# Shaping a nanobody against a DUF177 protein

The target is a DUF177 domain-containing protein from the bacterial order Eubacteriales. The site spans a stretch of helix and its neighbouring strands and loops, with a mix of hydrophobic and charged side chains.

Target sequence: MTGCIELIEIDVSRLKNNSGEIKKLNIAVDMPPVLSEVEKIEFDGPVKLDLVLTNVNNTIVVEGDISAKLRLACGNCLDSFTFPVQAEFSETYYNEGREGIEPGEFYTPYNGDKLDLTPEVIKSIFVALPMRVVCRQDCKGLCPTCGRNRNRENCDCAPETIDPRLEMLKKLLPKD

Starting nanobody sequence: EVQLVESGGGLVQAGGSLRLSCVASGIKLDNSLLAWYRQPPGNERDWVATIFSSLINYADSVKGRFTVSRDNAKNTLYLQMNSLEPEDTATYYCWDFEYAIWGQGTLVTVSS

Computed backbone of the complex, before any changes:
């Protein structure tokens, strides 16, 4: 659970104590694979962050852009491919050590002199993803009969002809 | 115990509007990665929108007509649906990616 060795931690000891101060970051971070209930997400190269941190009324406002490349399976042909993602980042952090009550919408707690951006970076990348991605616009997909990848191979399979008796059977099966 | 409860569905004529609610318990929505999905009768669930913090992404079929918002004081996620069409008829669900849970759904029927 706590075995993640790739954290996006920023030292904010000076920033948090100086109202109106700005800190600019342009960094690249290697991220471990992220496993969701539905699919495993792997990063192809570092995640690049171009962020501005601003101390506003004893909060830290972090805004900017995230660039990442993901290794995904194509929704049509299932081949692994690299999908570039550009995501916005916009979060406001408050220090729990000063007050226990959140004063505003979208405030995320932090403690001490380090600000961990990792959970919010990951979630910002996920919100930027379409729910289905394809390797290219003209992807031909898989042959429904033999399973061959039509982008790389030709097959002699005829278009599938549905036997009327099989269509009746399909109507009798559960639709899960 | 984490729960999501959808409400606000009903029967509406084409061109009408509805506002759906998803009330959460056991989690705080203000830093959650959440989505709206819908399941038309006899079809699979389709993605509608994803929200995290101030960031929202919509399916092309609903852009400009549907708006996601939230009220953190009420721990509630909203889906405002305008210019409804018969094709929007479905059971609508909210989804939390982190806990991998669905609500029970709320039925929206759009008559022509």

All structures and binding effects here are computed, with no experimental measurement behind them. Residues are numbered sequentially along each chain, not by an antibody scheme. Each design is made from, and compared with, the best design so far, called the template.

## CDR1 and CDR2 beside the target's glutamates

The first design changes the nanobody's aspartate 30 to arginine and serine 53 to lysine, and it ranks better. In CDR1, Asp30 only grazes target Phe106 and Tyr107, and Arg30 stays in light contact with that loop, near Glu105. In CDR2, Ser53 hydrogen bonds to target Glu91, whereas the longer Lys53 forms a salt bridge with it and hydrogen bonds to target Thr108 and the Phe106 backbone. Added positive charge plausibly suits this acidic area, though neither substitution can be credited alone. Both enter the template.

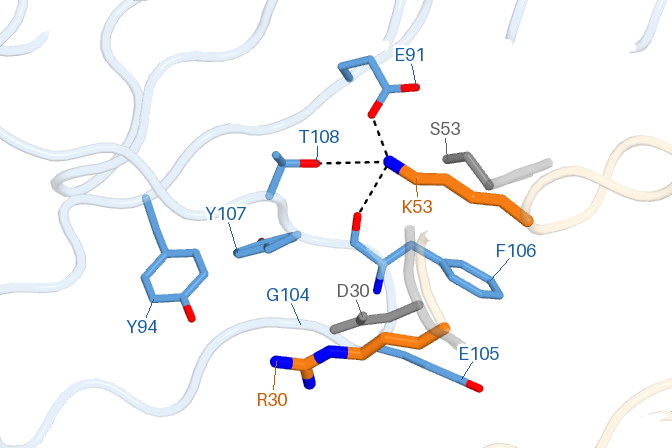
Aspartate 30 to arginine and serine 53 to lysine near target Glu91, Glu105 and Phe106, with old side chains gray, new ones orange and target residues blue. Dashes in these pictures mark polar contacts in a single prediction; the discussion ignores those that don't recur across predictions.

## CDR3 and the helix lysine

Changing glutamate 98 to arginine is predicted to weaken binding greatly. Glu98 forms a salt bridge with target Lys123, and with arginine there the nanobody cannot be placed reliably on the target. The likely reason is that an attraction has become a repulsion between two positive charges. Glu98 stays.

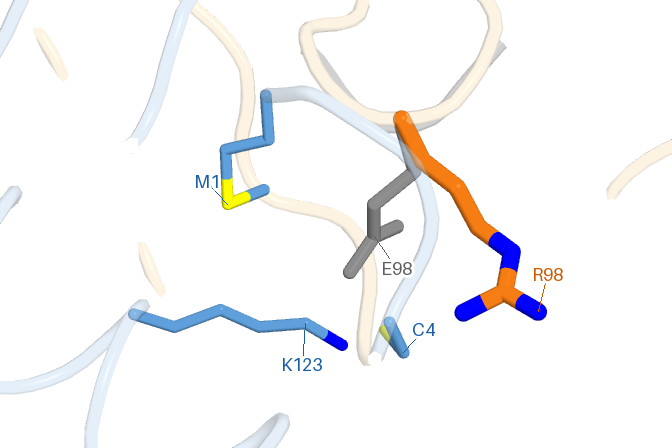
Glutamate 98 to arginine beside target Lys123, with the variant laid onto the template's pose.

## The rim of CDR2

With serine 54 to arginine and isoleucine 56 to threonine, the design ranks higher. Ser54 hardly reaches target Phe106, while Arg54 rests against it, as arginine often does with aromatic rings. Position 56 only brushes target Val127, before and after. The contacts point toward Arg54, but its effect is not isolated. Both substitutions are carried forward.

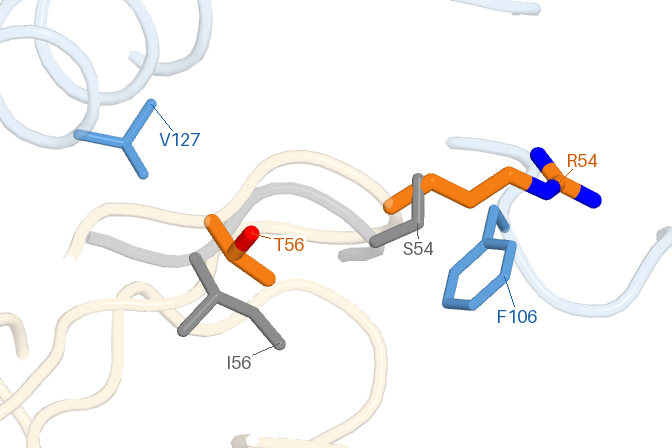
Serine 54 to arginine and isoleucine 56 to threonine, with target Phe106 and Val127.

## The helix face and the strand beside it

Replacing asparagine 31 with glycine and leucine 33 with tyrosine is predicted to be very damaging. In the template, Asn31 makes a backbone hydrogen bond to target Lys123, and Leu33 nestles against target Lys123, Phe126 and Val127. The variant has no dependable binding geometry. Tyrosine may be too large for this spot, and glycine may loosen the loop.

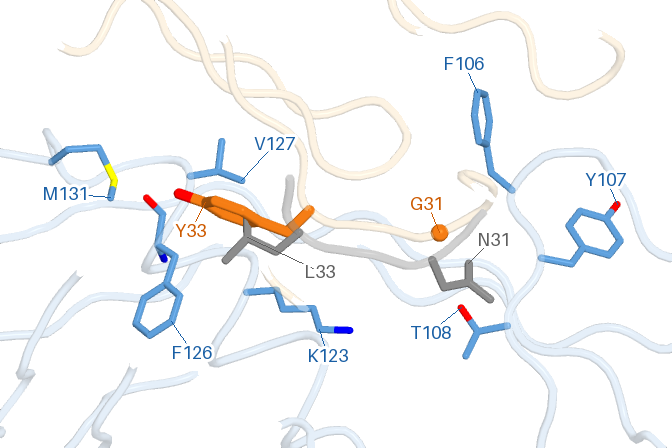
Leucine 33 to tyrosine and asparagine 31 to glycine, near target Lys123, Phe126 and Val127.

Next come phenylalanine 52 to aspartate and threonine 56 to methionine, which together rank far worse. Phe52 lies across target Glu91, Glu120, Lys123 and Val127, whereas Thr56 is peripheral. No trustworthy complex emerges for the variant. Aspartate removes a broad ring and puts negative charge near two glutamates, making it the likelier cause, although methionine may contribute.

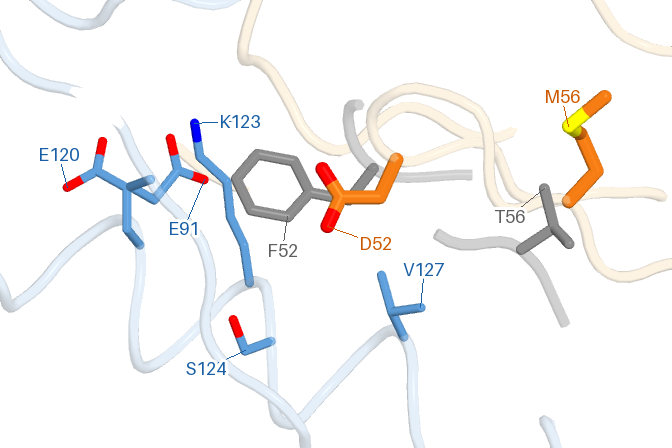
Phenylalanine 52 to aspartate and threonine 56 to methionine, with target Glu91, Glu120, Lys123 and Val127.

On its own, lysine 53 to tyrosine is predicted to diminish binding sharply. Tyrosine cannot reproduce the salt bridge to target Glu91, and the nanobody's placement becomes uncertain. A rigid, bulky ring may not fit where the flexible lysine reaches among target Glu91, Phe106 and Thr108.

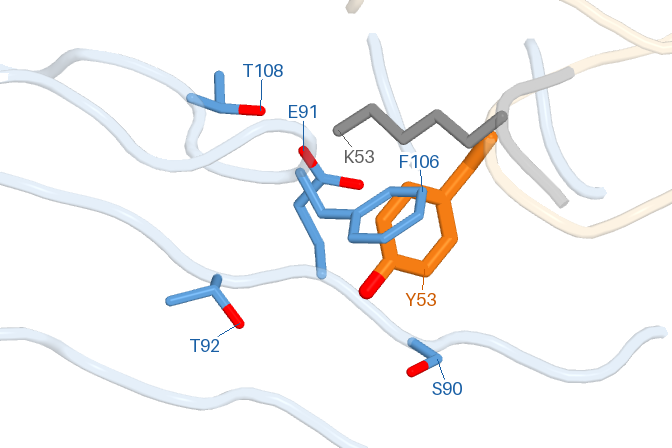
Lysine 53 to tyrosine among target Glu91, Phe106 and Thr108.

A design combining threonine 50 to tryptophan with phenylalanine 97 to methionine ranks lower. Trp50 keeps threonine's contact with target Val127 and adds Phe126. Met97 still meets target Phe126 but gives up phenylalanine's contact with Met131. Elsewhere, CDR1 gains hydrogen bonds to the target backbone, while the nanobody's Trp47, Phe52 and Lys53 each lose some packing. The new contacts apparently do not repay the disturbed ones.

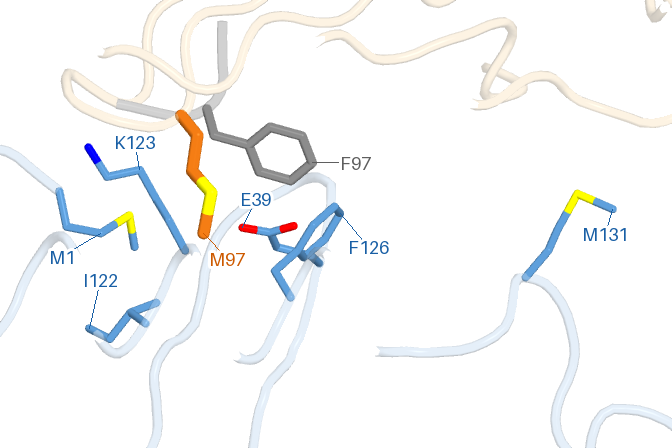
Phenylalanine 97 to methionine, with target Phe126 and Met131.

Changing lysine 53 to threonine and arginine 54 to valine is predicted to weaken binding substantially. Thr53 hydrogen bonds to the backbone of target Ser90, in place of lysine's links to target Glu91, Phe106 and Thr108. Val54 loses arginine's contact with target Phe106, and the nanobody's Leu55 moves off target Val127. Removing two long, positive side chains beside an acidic surface may explain the drop. None of the designs in this section replaces the template.

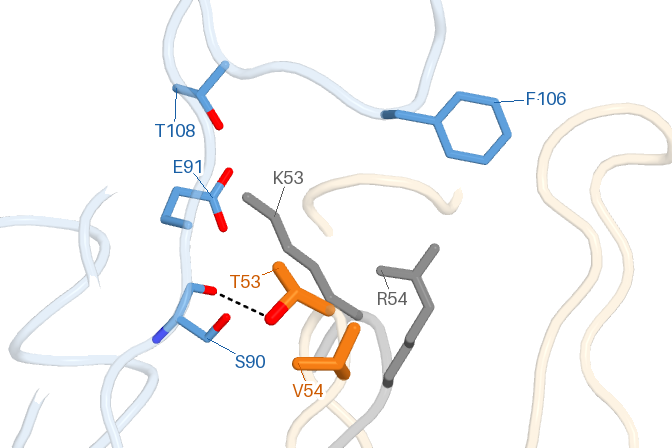
Lysine 53 to threonine and arginine 54 to valine, near target Ser90, Glu91 and Phe106.

## Between the Phe106 loop and the helix

Arginine 30 to leucine is predicted to be tolerated, with essentially no change in rank. Arg30 leans on target Glu105, and Leu30 touches both Glu105 and Phe106, while the nanobody's Phe52 loses contact with target Glu120. Position 30 therefore seems not to need a positive charge. With no clear gain, the template keeps arginine.

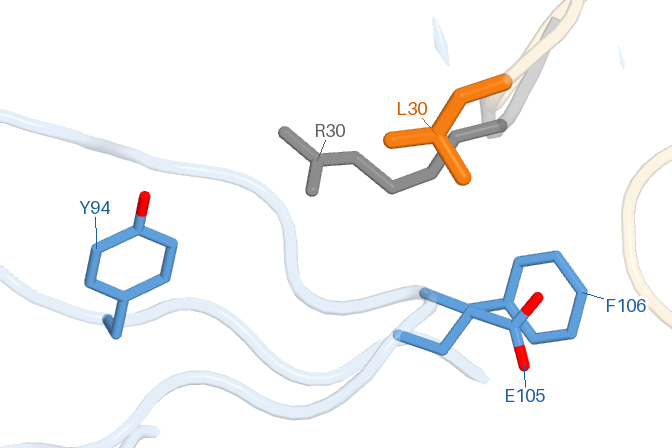
Arginine 30 to leucine beside target Glu105 and Phe106.

Pairing leucine 33 to threonine with arginine 54 to lysine gives a design that ranks far lower. Thr33 hydrogen bonds to target Lys123 and still meets Phe126, but lacks leucine's contact with Val127. Lys54 finds no lasting partner, where arginine had target Phe106. The nanobody shifts, and its Thr50 also leaves target Val127. Poorer hydrophobic coverage of the helix is a plausible cause, though either substitution could be responsible.

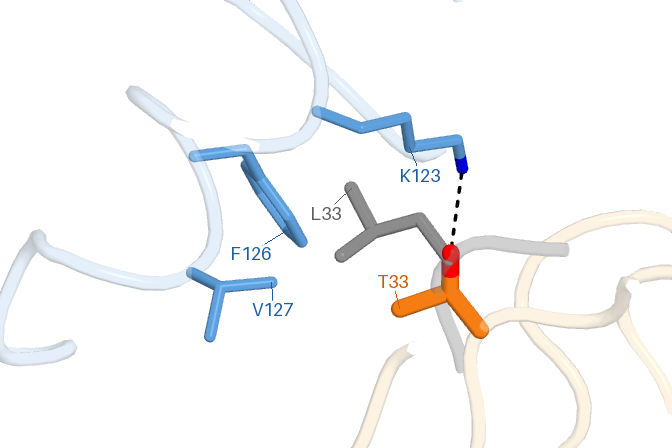
Leucine 33 to threonine against target Lys123, Phe126 and Val127.

The ranking holds about steady when lysine 53 changes to serine and alanine 100 to serine. Ser53 trades lysine's network for hydrogen bonds to target Glu91 and the Ser90 backbone, and the nanobody's Asn31 picks up target Thr108. Ser100 touches target Glu37 more lightly than alanine does. A small polar residue thus appears workable at position 53, perhaps because its neighbours compensate. The template is unchanged.

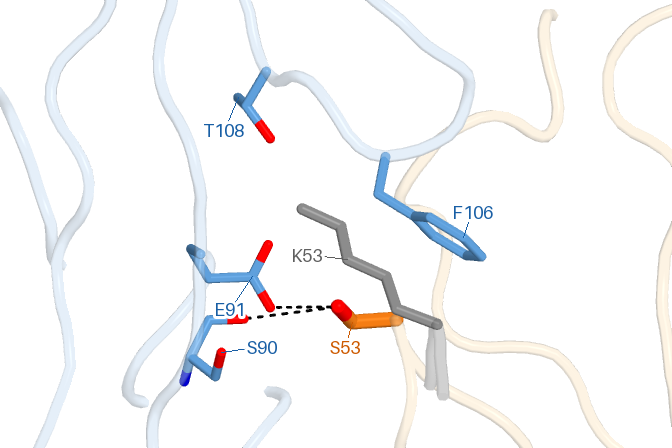
Lysine 53 to serine, with target Ser90, Glu91, Phe106 and Thr108.

Arginine 30 to phenylalanine, together with leucine 55 to aspartate, is predicted to diminish binding severely. Phe30 only skims target Glu105 and Phe106, and Asp55 retains little of leucine's contact with target Val127. The nanobody settles differently, losing packing at Trp47, Thr50 and Phe52 while gaining some at Phe97. Since position 30 can do without its charge, suspicion falls on placing aspartate near a hydrophobic residue and an acidic strand, but the new ring is not ruled out.

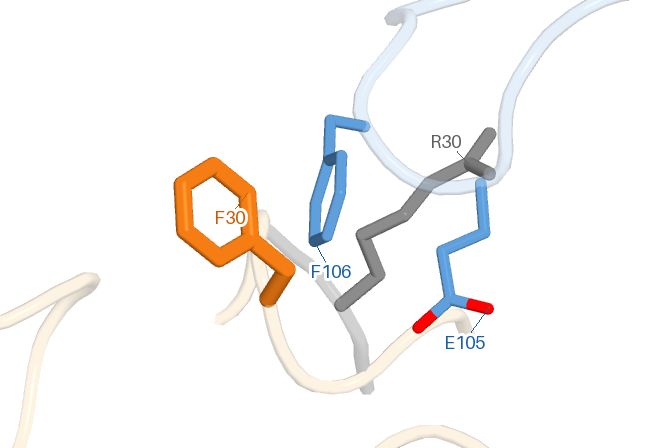
Arginine 30 to phenylalanine near target Glu105 and Phe106, with the template laid onto the new pose.

## Around Phe126 and Val127 on the target

With leucine 33 to arginine and asparagine 57 to proline, the design ranks much worse. Its position on the target is unresolved, so only the old contacts offer clues. Arginine brings a charge to where Leu33 covers target Phe126 and Val127. Proline lacks the amide side chain of Asn57, a residue that hydrogen bonds to the backbone of target Val127 and Ala128.

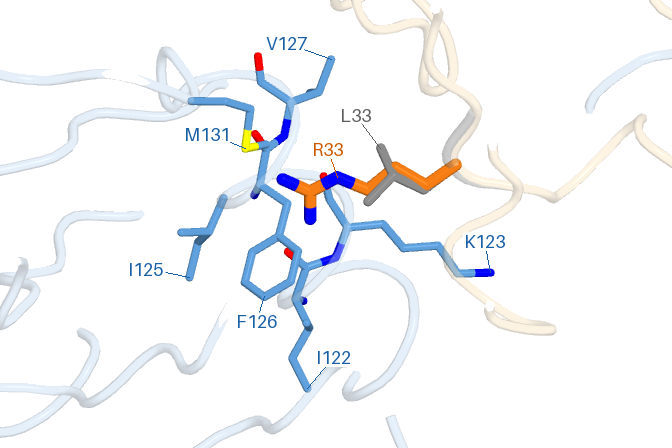
Leucine 33 to arginine near target Phe126, Val127 and Met131, with the variant superimposed on the template's pose.

Another design joins leucine 33 to arginine with arginine 54 to serine, and is predicted to be highly damaging. Again there is no reliable complex, this time with Asn57 intact. Serine probably gives up arginine's contact with target Phe106, but earlier templates dock with Ser54, which casts Arg33 as the likelier problem. Neither Arg33 design is kept.

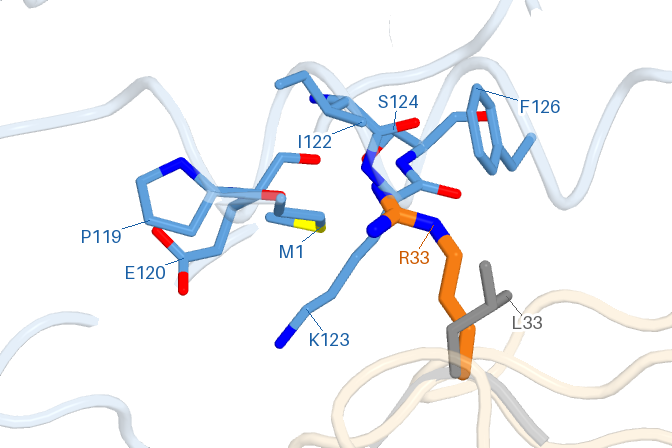
Leucine 33 to arginine near target Glu120, Lys123 and Phe126, with the variant laid onto the template's pose.

## Where the helix meets the strands

Asparagine 31 to methionine leaves the rank about the same. The backbone hydrogen bond to target Lys123 survives, as expected of a contact that needs no particular side chain. Met31 also lies against target Thr108, and the nanobody's Arg30 gains a hydrogen bond to the backbone of target Glu105. The contacts do not explain why these additions bring no gain. Asn31 stays.

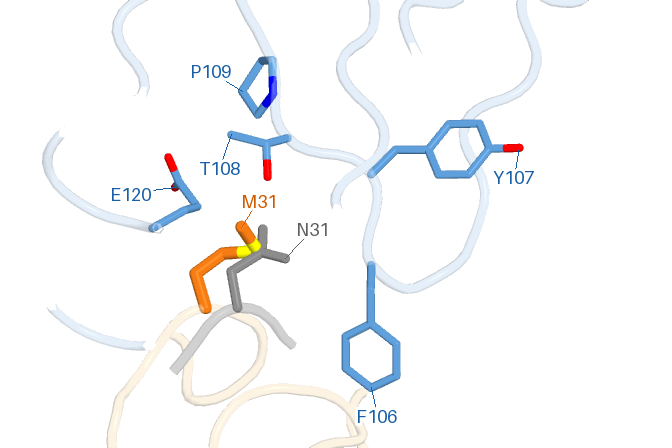
Asparagine 31 to methionine, with target Tyr107, Thr108 and Glu120.

Changing leucine 55 to arginine is predicted to strengthen binding. Leu55 simply rests on target Val127. Arg55 keeps that contact and adds a salt bridge to target Glu91, plus hydrogen bonds to target Ser124 and the Glu88 backbone. Its hydrocarbon stem seems to do leucine's job while its charged tip links helix and strand. This substitution joins the template.

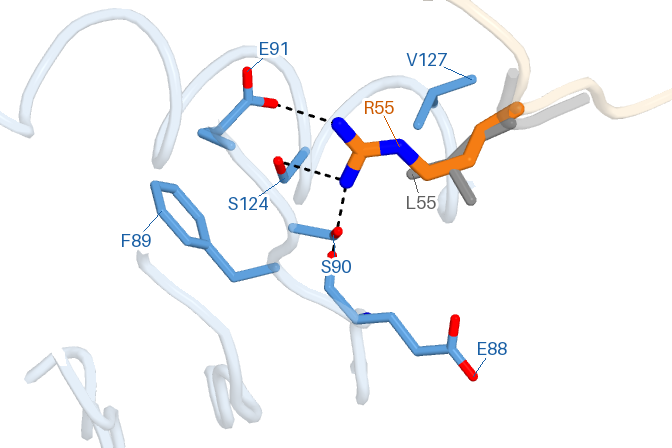
Leucine 55 to arginine among target Glu88, Glu91, Ser124 and Val127.

## The whole interface

The Arg55 design is the best overall. It ranks far better than the starting nanobody, and its interface is predicted with confidence. It carries aspartate 30 to arginine, serine 53 to lysine, serine 54 to arginine, leucine 55 to arginine and isoleucine 56 to threonine.

Final sequence: EVQLVESGGGLVQAGGSLRLSCVASGIKLRNSLLAWYRQPPGNERDWVATIFKRRTNYADSVKGRFTVSRDNAKNTLYLQMNSLEPEDTATYYCWDFEYAIWGQGTLVTVSS

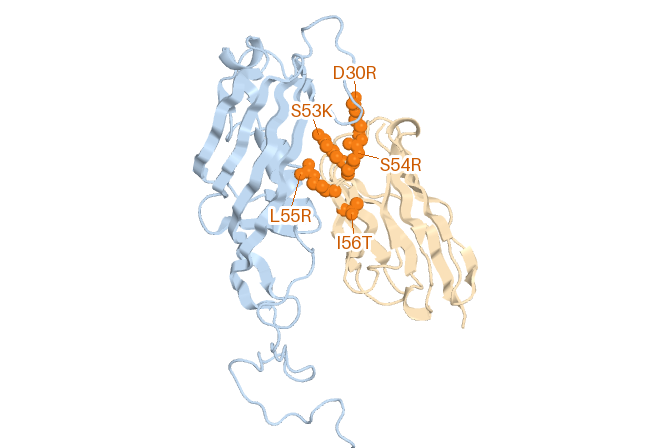
The final complex, with the target pale blue, the nanobody pale orange and side chains that differ from the start as orange spheres.

The predictions favor a binder that covers the target helix with hydrophobic side chains: Leu33 and Phe52 around target Val127, supported by Thr50, and Phe97 at target Phe126. Two polar anchors accompany them, the acidic Glu98 paired with target Lys123 and Asn57 bonded to the helix backbone. Of these binder residues, only Glu98 is tested alone.

Toward the target's Glu91 and Glu105, the predictions favor long, positive side chains in CDR2. Arg55 has the clearest support, and in the final model Arg54 both lies against target Phe106 and forms a salt bridge with Glu105. Position 53 accommodates lysine or serine. There is further latitude at the binder's edges, where Leu30, Met31 and Ser100 appear tolerated.

The clearest things to avoid are arginine at position 98 and tyrosine at 53. Paired substitutions also argue, less directly, against aspartate at 52 or 55, proline at 57, stripping the charge from 53 and 54 together, and exchanging Leu33 for a bulkier, polar or charged side chain.